A tyrosine beside a methionine and two leucines forms an aromatic, oily landmark on this target, a cyclin C-terminal domain-containing protein from flowering plants (Mesangiospermae).

Target: MENSILEKLGWTLTVPTAYHFLVRFIKAAVADKELENMVFYLAELGLMQYAMLQYCPSMFAASSVYAAKCALKNTPLWNETLKNYTGFCECQLIECARQLESFHSEAA

Starting 87-residue minibinder: HEERIIRVLERARRRMRAARNHREKIDVYRTLIRRARRLFREVEADHSDDDPAAKREALIKLARLIDIAEAMLIIPIKMREEAEAAN

Predicted complex (target, then binder):
């Protein structure tokens, strides 16, 4: 397998769509390790919940980033970079992120 | 079909809570993917369903479940090792 070429040119053909969006949006948020870990933790919690399956992969990924920033009080919560890269404004993410926060609260 | 998806997810949640190490968590994701793929095939092959909208919705949700679970399998291996080391 020529993994180096796939990694450089576009691994989206062989990787899940949600992986693609999570990695891109975490980079767009300029996430430190703490934020990155919280994003993946919330995504894991959300994966196990039937209600989250109503959201397409990109909205699920963006909402996971937004909810993680809320949980860590990492302001600004949603800047123009994130809006442009994700295609979502803050208002479109609120309900999905609220559910992720609810799952996080129940798990704690 | 909705109730079957919910039961698959409940089993995965219980196993994830019981998982004691990184390998057991990976096994939870692999089992979840296997069960979701099987359910997808069963729903897809079920021609007796007279509610095609519900069938389509279930297939879309299962595809999303599989997609997200596969993503979490790839990413968490490295991230979990780092998170565990940070503790």
């Amino acid at each position: 397998m020529e993994n180096s070429i796939l990694e450089k040119l576009g691994w989206t053909l062989t990787v899940p769509t949600a992986y693609h969006f999570l990695v891109r949006f975490i980079k767009a948020a300029v996430a430190d390790k703490e934020l990155e870990n919280m994003v993946f933790y919330l995504a894991e919690l959300g994966l196990m919940q039937y209600a989250m399956l109503q959201y397409c992969p990109s909205m699920f990924a963006a909402s996971s980033v937004y909810a993680a920033k809320c949980a860590l009080k990492n302001t600004p919560l949603w800047n123009e970079t994130l809006k442009n890269y994700t295609g979502f404004c803050e208002c479109q993410l609120i309900e999905c992120a609220r559910q992720l926060e609810s799952f996080h609260s129940e798990a704690a | 079909h909705e109730e079957r998806i919910i039961r698959v997810l409940e089993r995965a949640r219980r196993r994830m809570r019981a998982a004691r190490n990184h390998r057991e968590k990976i096994d939870v994701y692999r089992t979840l993917i296997r069960r979701a793929r099987r359910l997808f095939r069963e729903v897809e092959a079920d021609h007796s369903d007279d509610d095609p909208a519900a069938k389509r919705e279930a297939l879309i949700k299962l595809a999303r479940l599989i997609d997200i679970a596969e993503a979490m399998l790839i990413i968490p291996i490295k991230m979990r090792e780092e998170a565990e080391a940070a503790n």

All structures and binding changes here are computed, not measured. Each variant is built on the running best and compared with it. Swapped residues belong to the binder, and the partners they touch to the target.

Problem: Is L65G/M72Q likely to gain or lose affinity?

Solution: Likely to lose it. In binder helix 3, glycine gives up the packing against L53, while glutamine keeps E44 but loses A43 and L47. Both swaps probably leave hydrophobic surface poorly covered.

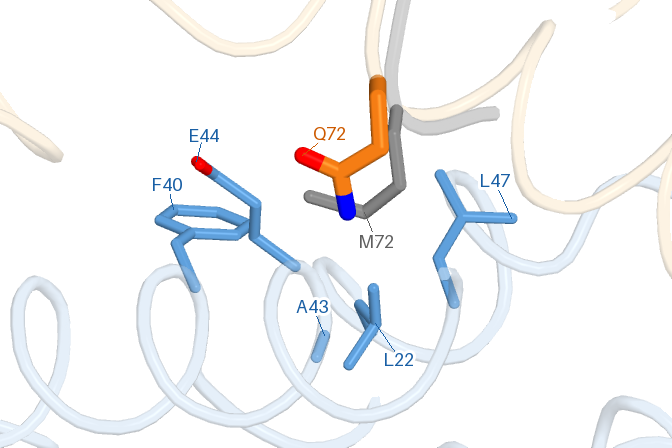
M72Q near target A43, E44 and L47, with the old side chain gray, the new orange and target residues blue. These views use one predicted model apiece and draw its polar contacts as dashes; the text follows the consensus of the predictions, so the two can differ.

Problem: Is I6V/A71E predicted to bind better, worse or the same?

Solution: Worse. Valine in helix 1 still meets Y50. Glutamate trades alanine's contacts with P16 and A18 for T17, keeping Y19, and the binder shifts. A larger, charged group may fit this spot poorly.

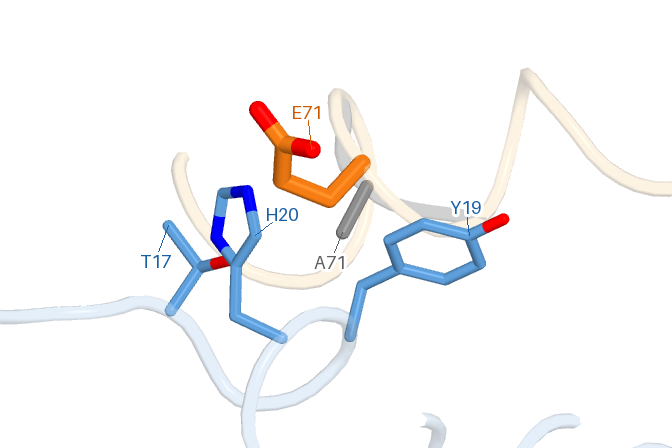
A71E near target T17 and Y19, with the old binder laid onto the new pose.

Problem: Would E2D/I74T be expected to mature affinity?

Solution: No, predicted affinity stays flat. Aspartate in helix 1 adds a hydrogen bond to Y50, while threonine in helix 3 keeps Y19 but loses P16. These changes may cancel, or both may be minor.

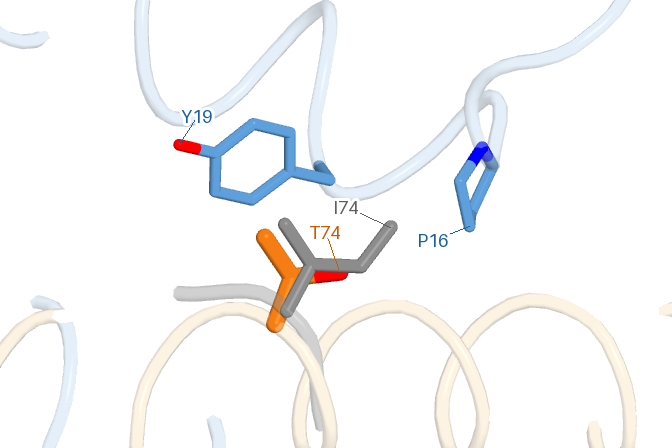
I74T beside target P16 and Y19.

Problem: Assess the likely effect of M16Y/K61V/R64I on affinity.

Solution: A large predicted loss. Tyrosine in helix 1 gains a hydrogen bond to E44, but helix 3 loses lysine's bond to Y50 and arginine's bonds to the L53 and Q54 backbone. The shorter, branched replacements cannot donate such bonds, a plausible cause.

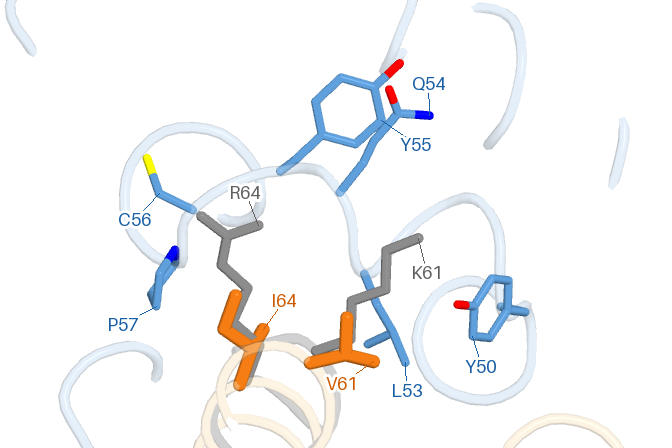
R64I and K61V near target Y50, L53 and Q54.

Problem: How does predicted binding of L65F/E70L/E82Q compare with the running best?

Solution: It is worse. Along helix 3, phenylalanine adds L47 to its L53 contact, leucine still rests on P16, and glutamine loses a faint touch on K33. The contacts do not explain the decline.

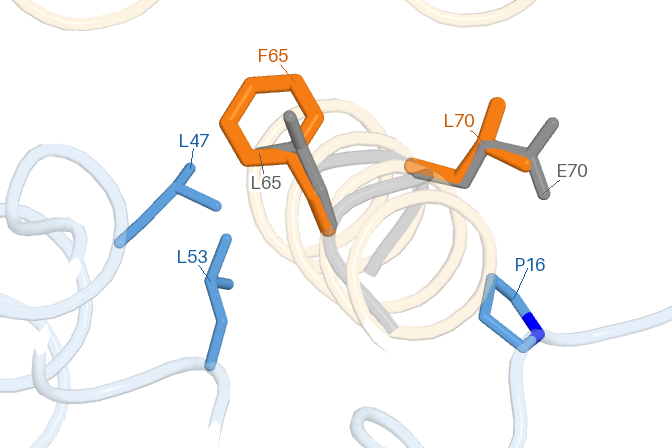
L65F and E70L near target P16, L47 and L53.

Problem: Would K61W/A71K count as affinity-maturing in the model?

Solution: No, it sharply erodes predicted affinity. No reliable bound arrangement emerges, so the new contacts are unknown. Losing lysine's bond to Y50, or crowding alanine's place against P16, A18 and Y19, could contribute.

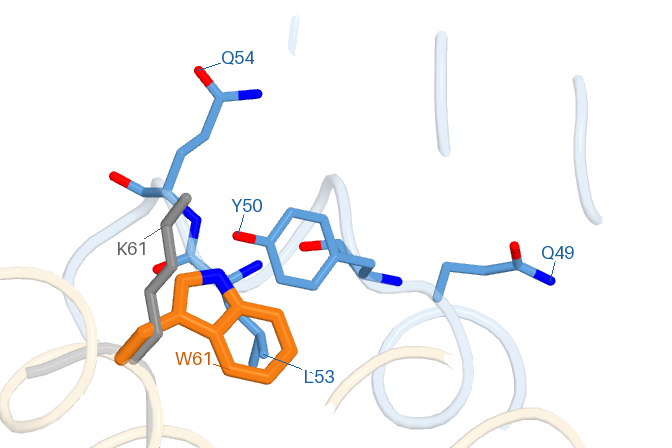
K61W near target Y50 and L53, with the variant laid onto the earlier pose.

Problem: Is L9M/I74L likely to gain or lose affinity?

Solution: Likely neither. Methionine in helix 1 keeps M48 and Y50 and also reaches Q49 and L53. Leucine adds V15 to P16 and Y19. Both preserve hydrophobic character, and the extra contacts bring no evident benefit.

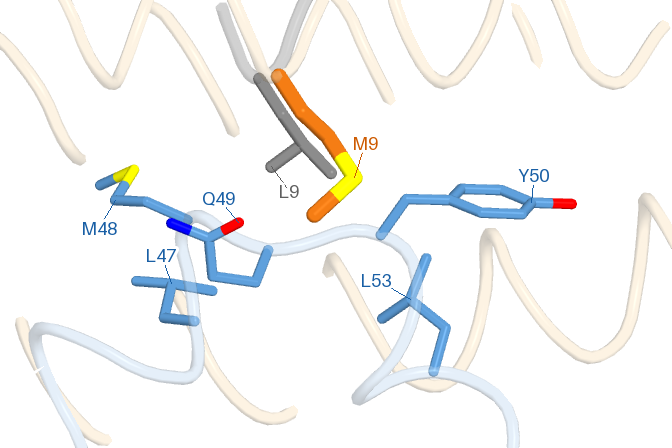
L9M among target M48, Q49, Y50 and L53.

Problem: Is E57D/I68N predicted to bind better, worse or the same?

Solution: Better, and it becomes the running best. Both swaps lie in helix 3. Position 57 has no lasting target contact before or after, and asparagine only grazes A18, L47 and L53, where isoleucine pressed against L47 and F60. The contacts leave this gain unexplained.

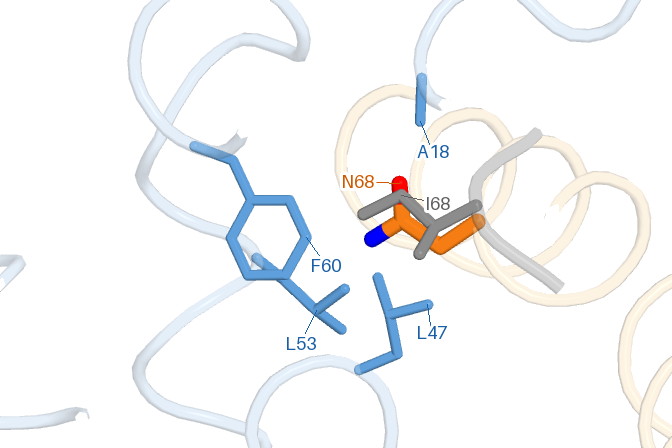
I68N near target A18, L47, L53 and F60.

Problem: Would D27G/K78Q be expected to mature affinity?

Solution: No, predicted affinity holds. Position 27, in helix 2, stays out of steady contact. In helix 3, glutamine's amide forms a hydrogen bond with Y19, which lysine only brushed, without improving the pair's result.

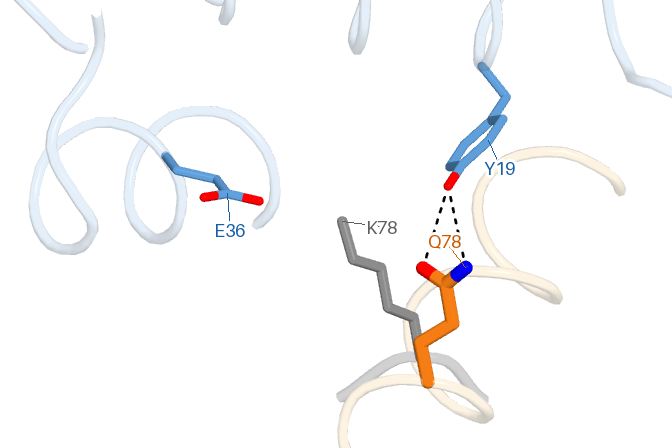
K78Q near target Y19 and E36.

Problem: Assess the likely effect of E2Q/K61A on affinity.

Solution: A large predicted loss. Glutamine still lies against Y50, whereas alanine keeps L53 but loses both packing and hydrogen bonding to Y50. Every variant replacing binder K61 fares much worse, suggesting its long, amine-tipped chain matters, though it never changes alone.

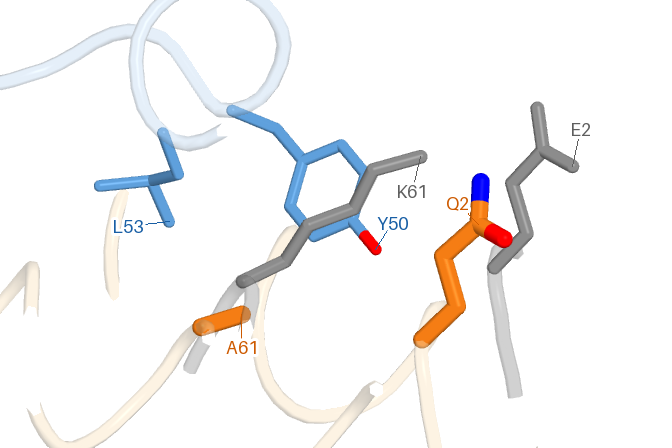
K61A and E2Q near target Y50 and L53.

Problem: How does predicted binding of I6S/R64N compare with the running best?

Solution: It is worse. Serine hardly reaches Y50, which isoleucine covered. Asparagine loses arginine's backbone bonds to L53 and Q54 and its packing against Y55 and C56. Both replacements seem too short.

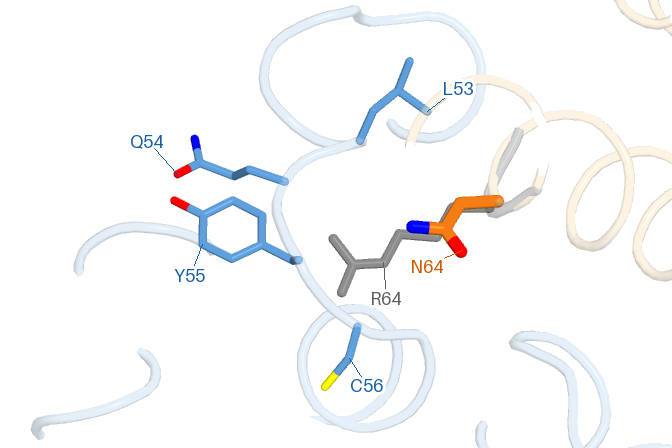
R64N near target L53, Q54, Y55 and C56.

Problem: Would E2K/K78Q/R80M count as affinity-maturing in the model?

Solution: No, it erodes predicted affinity. Lysine keeps the Y50 contact, glutamine bonds to Y19, and position 80 in helix 3 remains without a steady partner. Binder D67 loses P16 and its bond to the T17 backbone, so the charge reversal at position 2 may act indirectly.

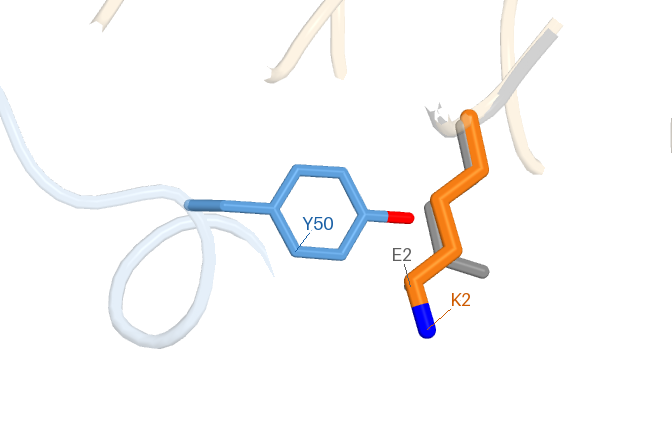
E2K beside target Y50, with the old binder laid onto the new pose.

Problem: Is R13Y/R64N likely to gain or lose affinity?

Solution: Likely to lose a great deal. Tyrosine in helix 1 still touches M48 but drops arginine's bond to its backbone and the Q49 contact. Asparagine again forfeits the bonds to L53 and Q54. Removing two backbone anchors together may explain the steep fall.

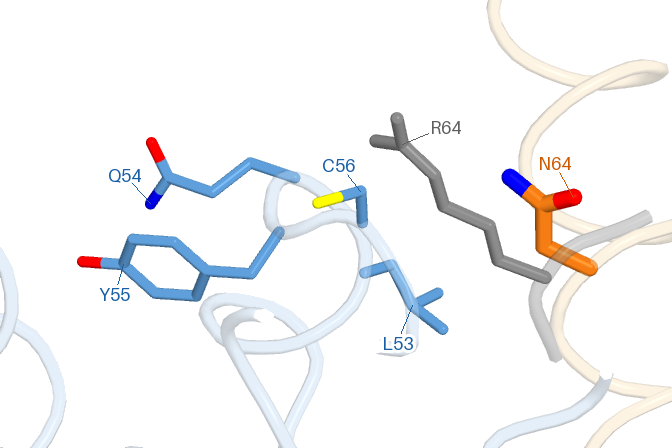
R64N facing target L53, Q54, Y55 and C56.

Problem: Is P76V/K78Q/R80M predicted to bind better, worse or the same?

Solution: Better, and all three swaps carry forward. Glutamine bonds to Y19 and now also packs against it, while positions 76 and 80 have no steady partners. Binder N68 gains F60 and binder M72 gains F40. Removing a proline may regularize helix 3, which would fit K78Q bringing no gain in earlier combinations, but P76V is never tested alone.

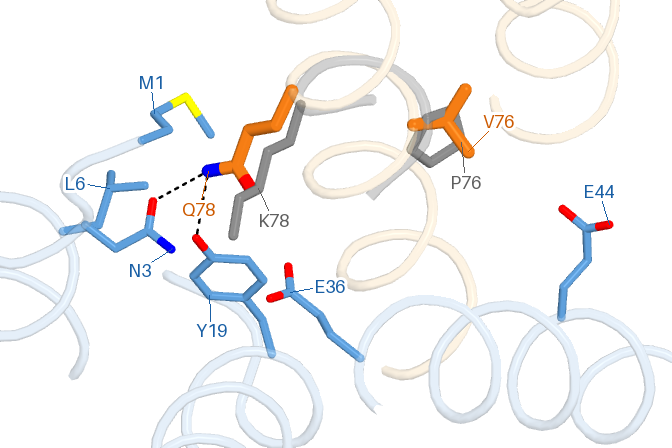
K78Q and P76V with target Y19, E36 and E44.

Problem: Would V28F/I75Y be expected to mature affinity?

Solution: No, predicted affinity falls. Phenylalanine in helix 2 makes firmer contact with M48. Tyrosine in helix 3 keeps F40 and bonds to N37 but loses Y19, as does the packing from binder Q78. The bulkier rings may unsettle the existing fit.

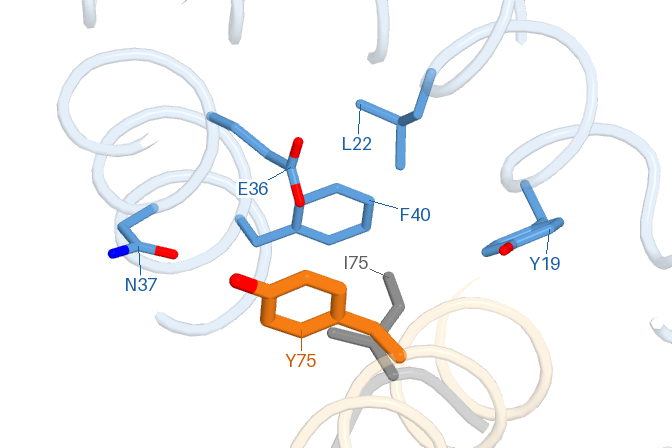
I75Y near target Y19, N37 and F40.

Problem: Assess the likely effect of E2A/Y29K/I74Q on affinity.

Solution: A predicted loss. Alanine keeps Y50, while glutamine keeps Y19 but loses P16. In helix 2, lysine replaces tyrosine's hydrogen bond to E44 with a salt bridge and abandons L47 and M48. Binder K25 loses its own bridge to E44, so the new charge may merely displace it while sacrificing hydrophobic cover.

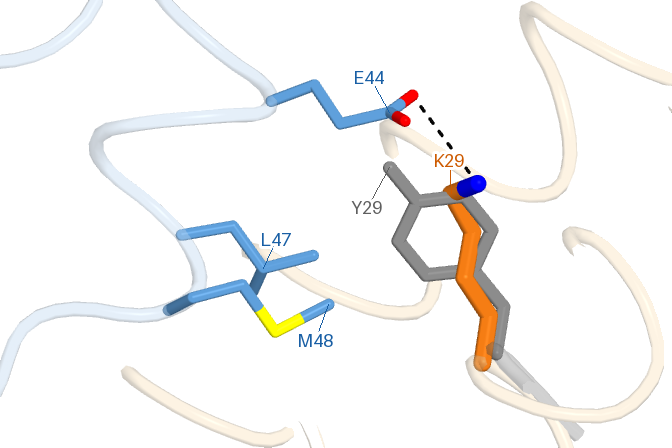
Y29K near target E44, L47 and M48.

The best design overall carries E57D/I68N/P76V/K78Q/R80M. It has a confidently modelled interface and is predicted to bind far better than the start.

Final sequence: HEERIIRVLERARRRMRAARNHREKIDVYRTLIRRARRLFREVEADHSDDDPAAKRDALIKLARLIDNAEAMLIIVIQMMEEAEAAN

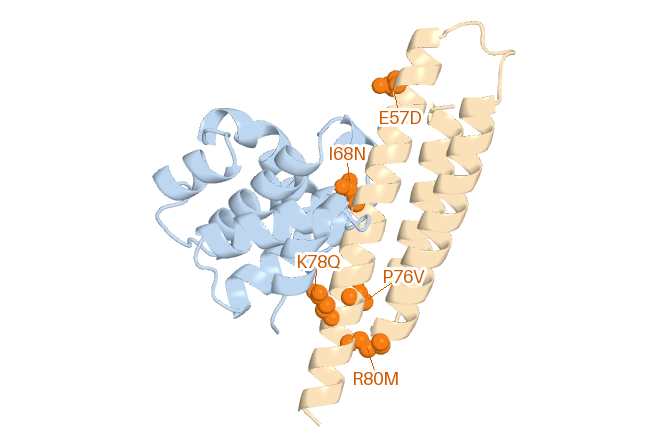
The final complex, with the target pale blue, the binder pale orange and side chains changed from the start as orange spheres.

The predictions favor long hydrogen-bond donors around target M48 to Q54: binder K61 for Y50, and binder R13 and R64 for the backbone. They favor hydrophobic cover from binder I6, L9, L65, M72 and I75 over target Y19, F40, L47, M48, Y50 and L53. Binder Y29 supplies both a ring for packing and a hydroxyl for target E44, while a small binder A71 sits against target A18 and Y19.

The favored combinations also include asparagine at binder position 68 and a proline-free stretch around 76, with glutamine at 78 facing target Y19. Binder positions 9 and 74 appear to tolerate conservative swaps. Since swaps always come in groups, individual roles remain inferences, but the predictions argue against shortening the donors, putting large charged residues at 71, or trading hydrophobic packing for an extra polar bond.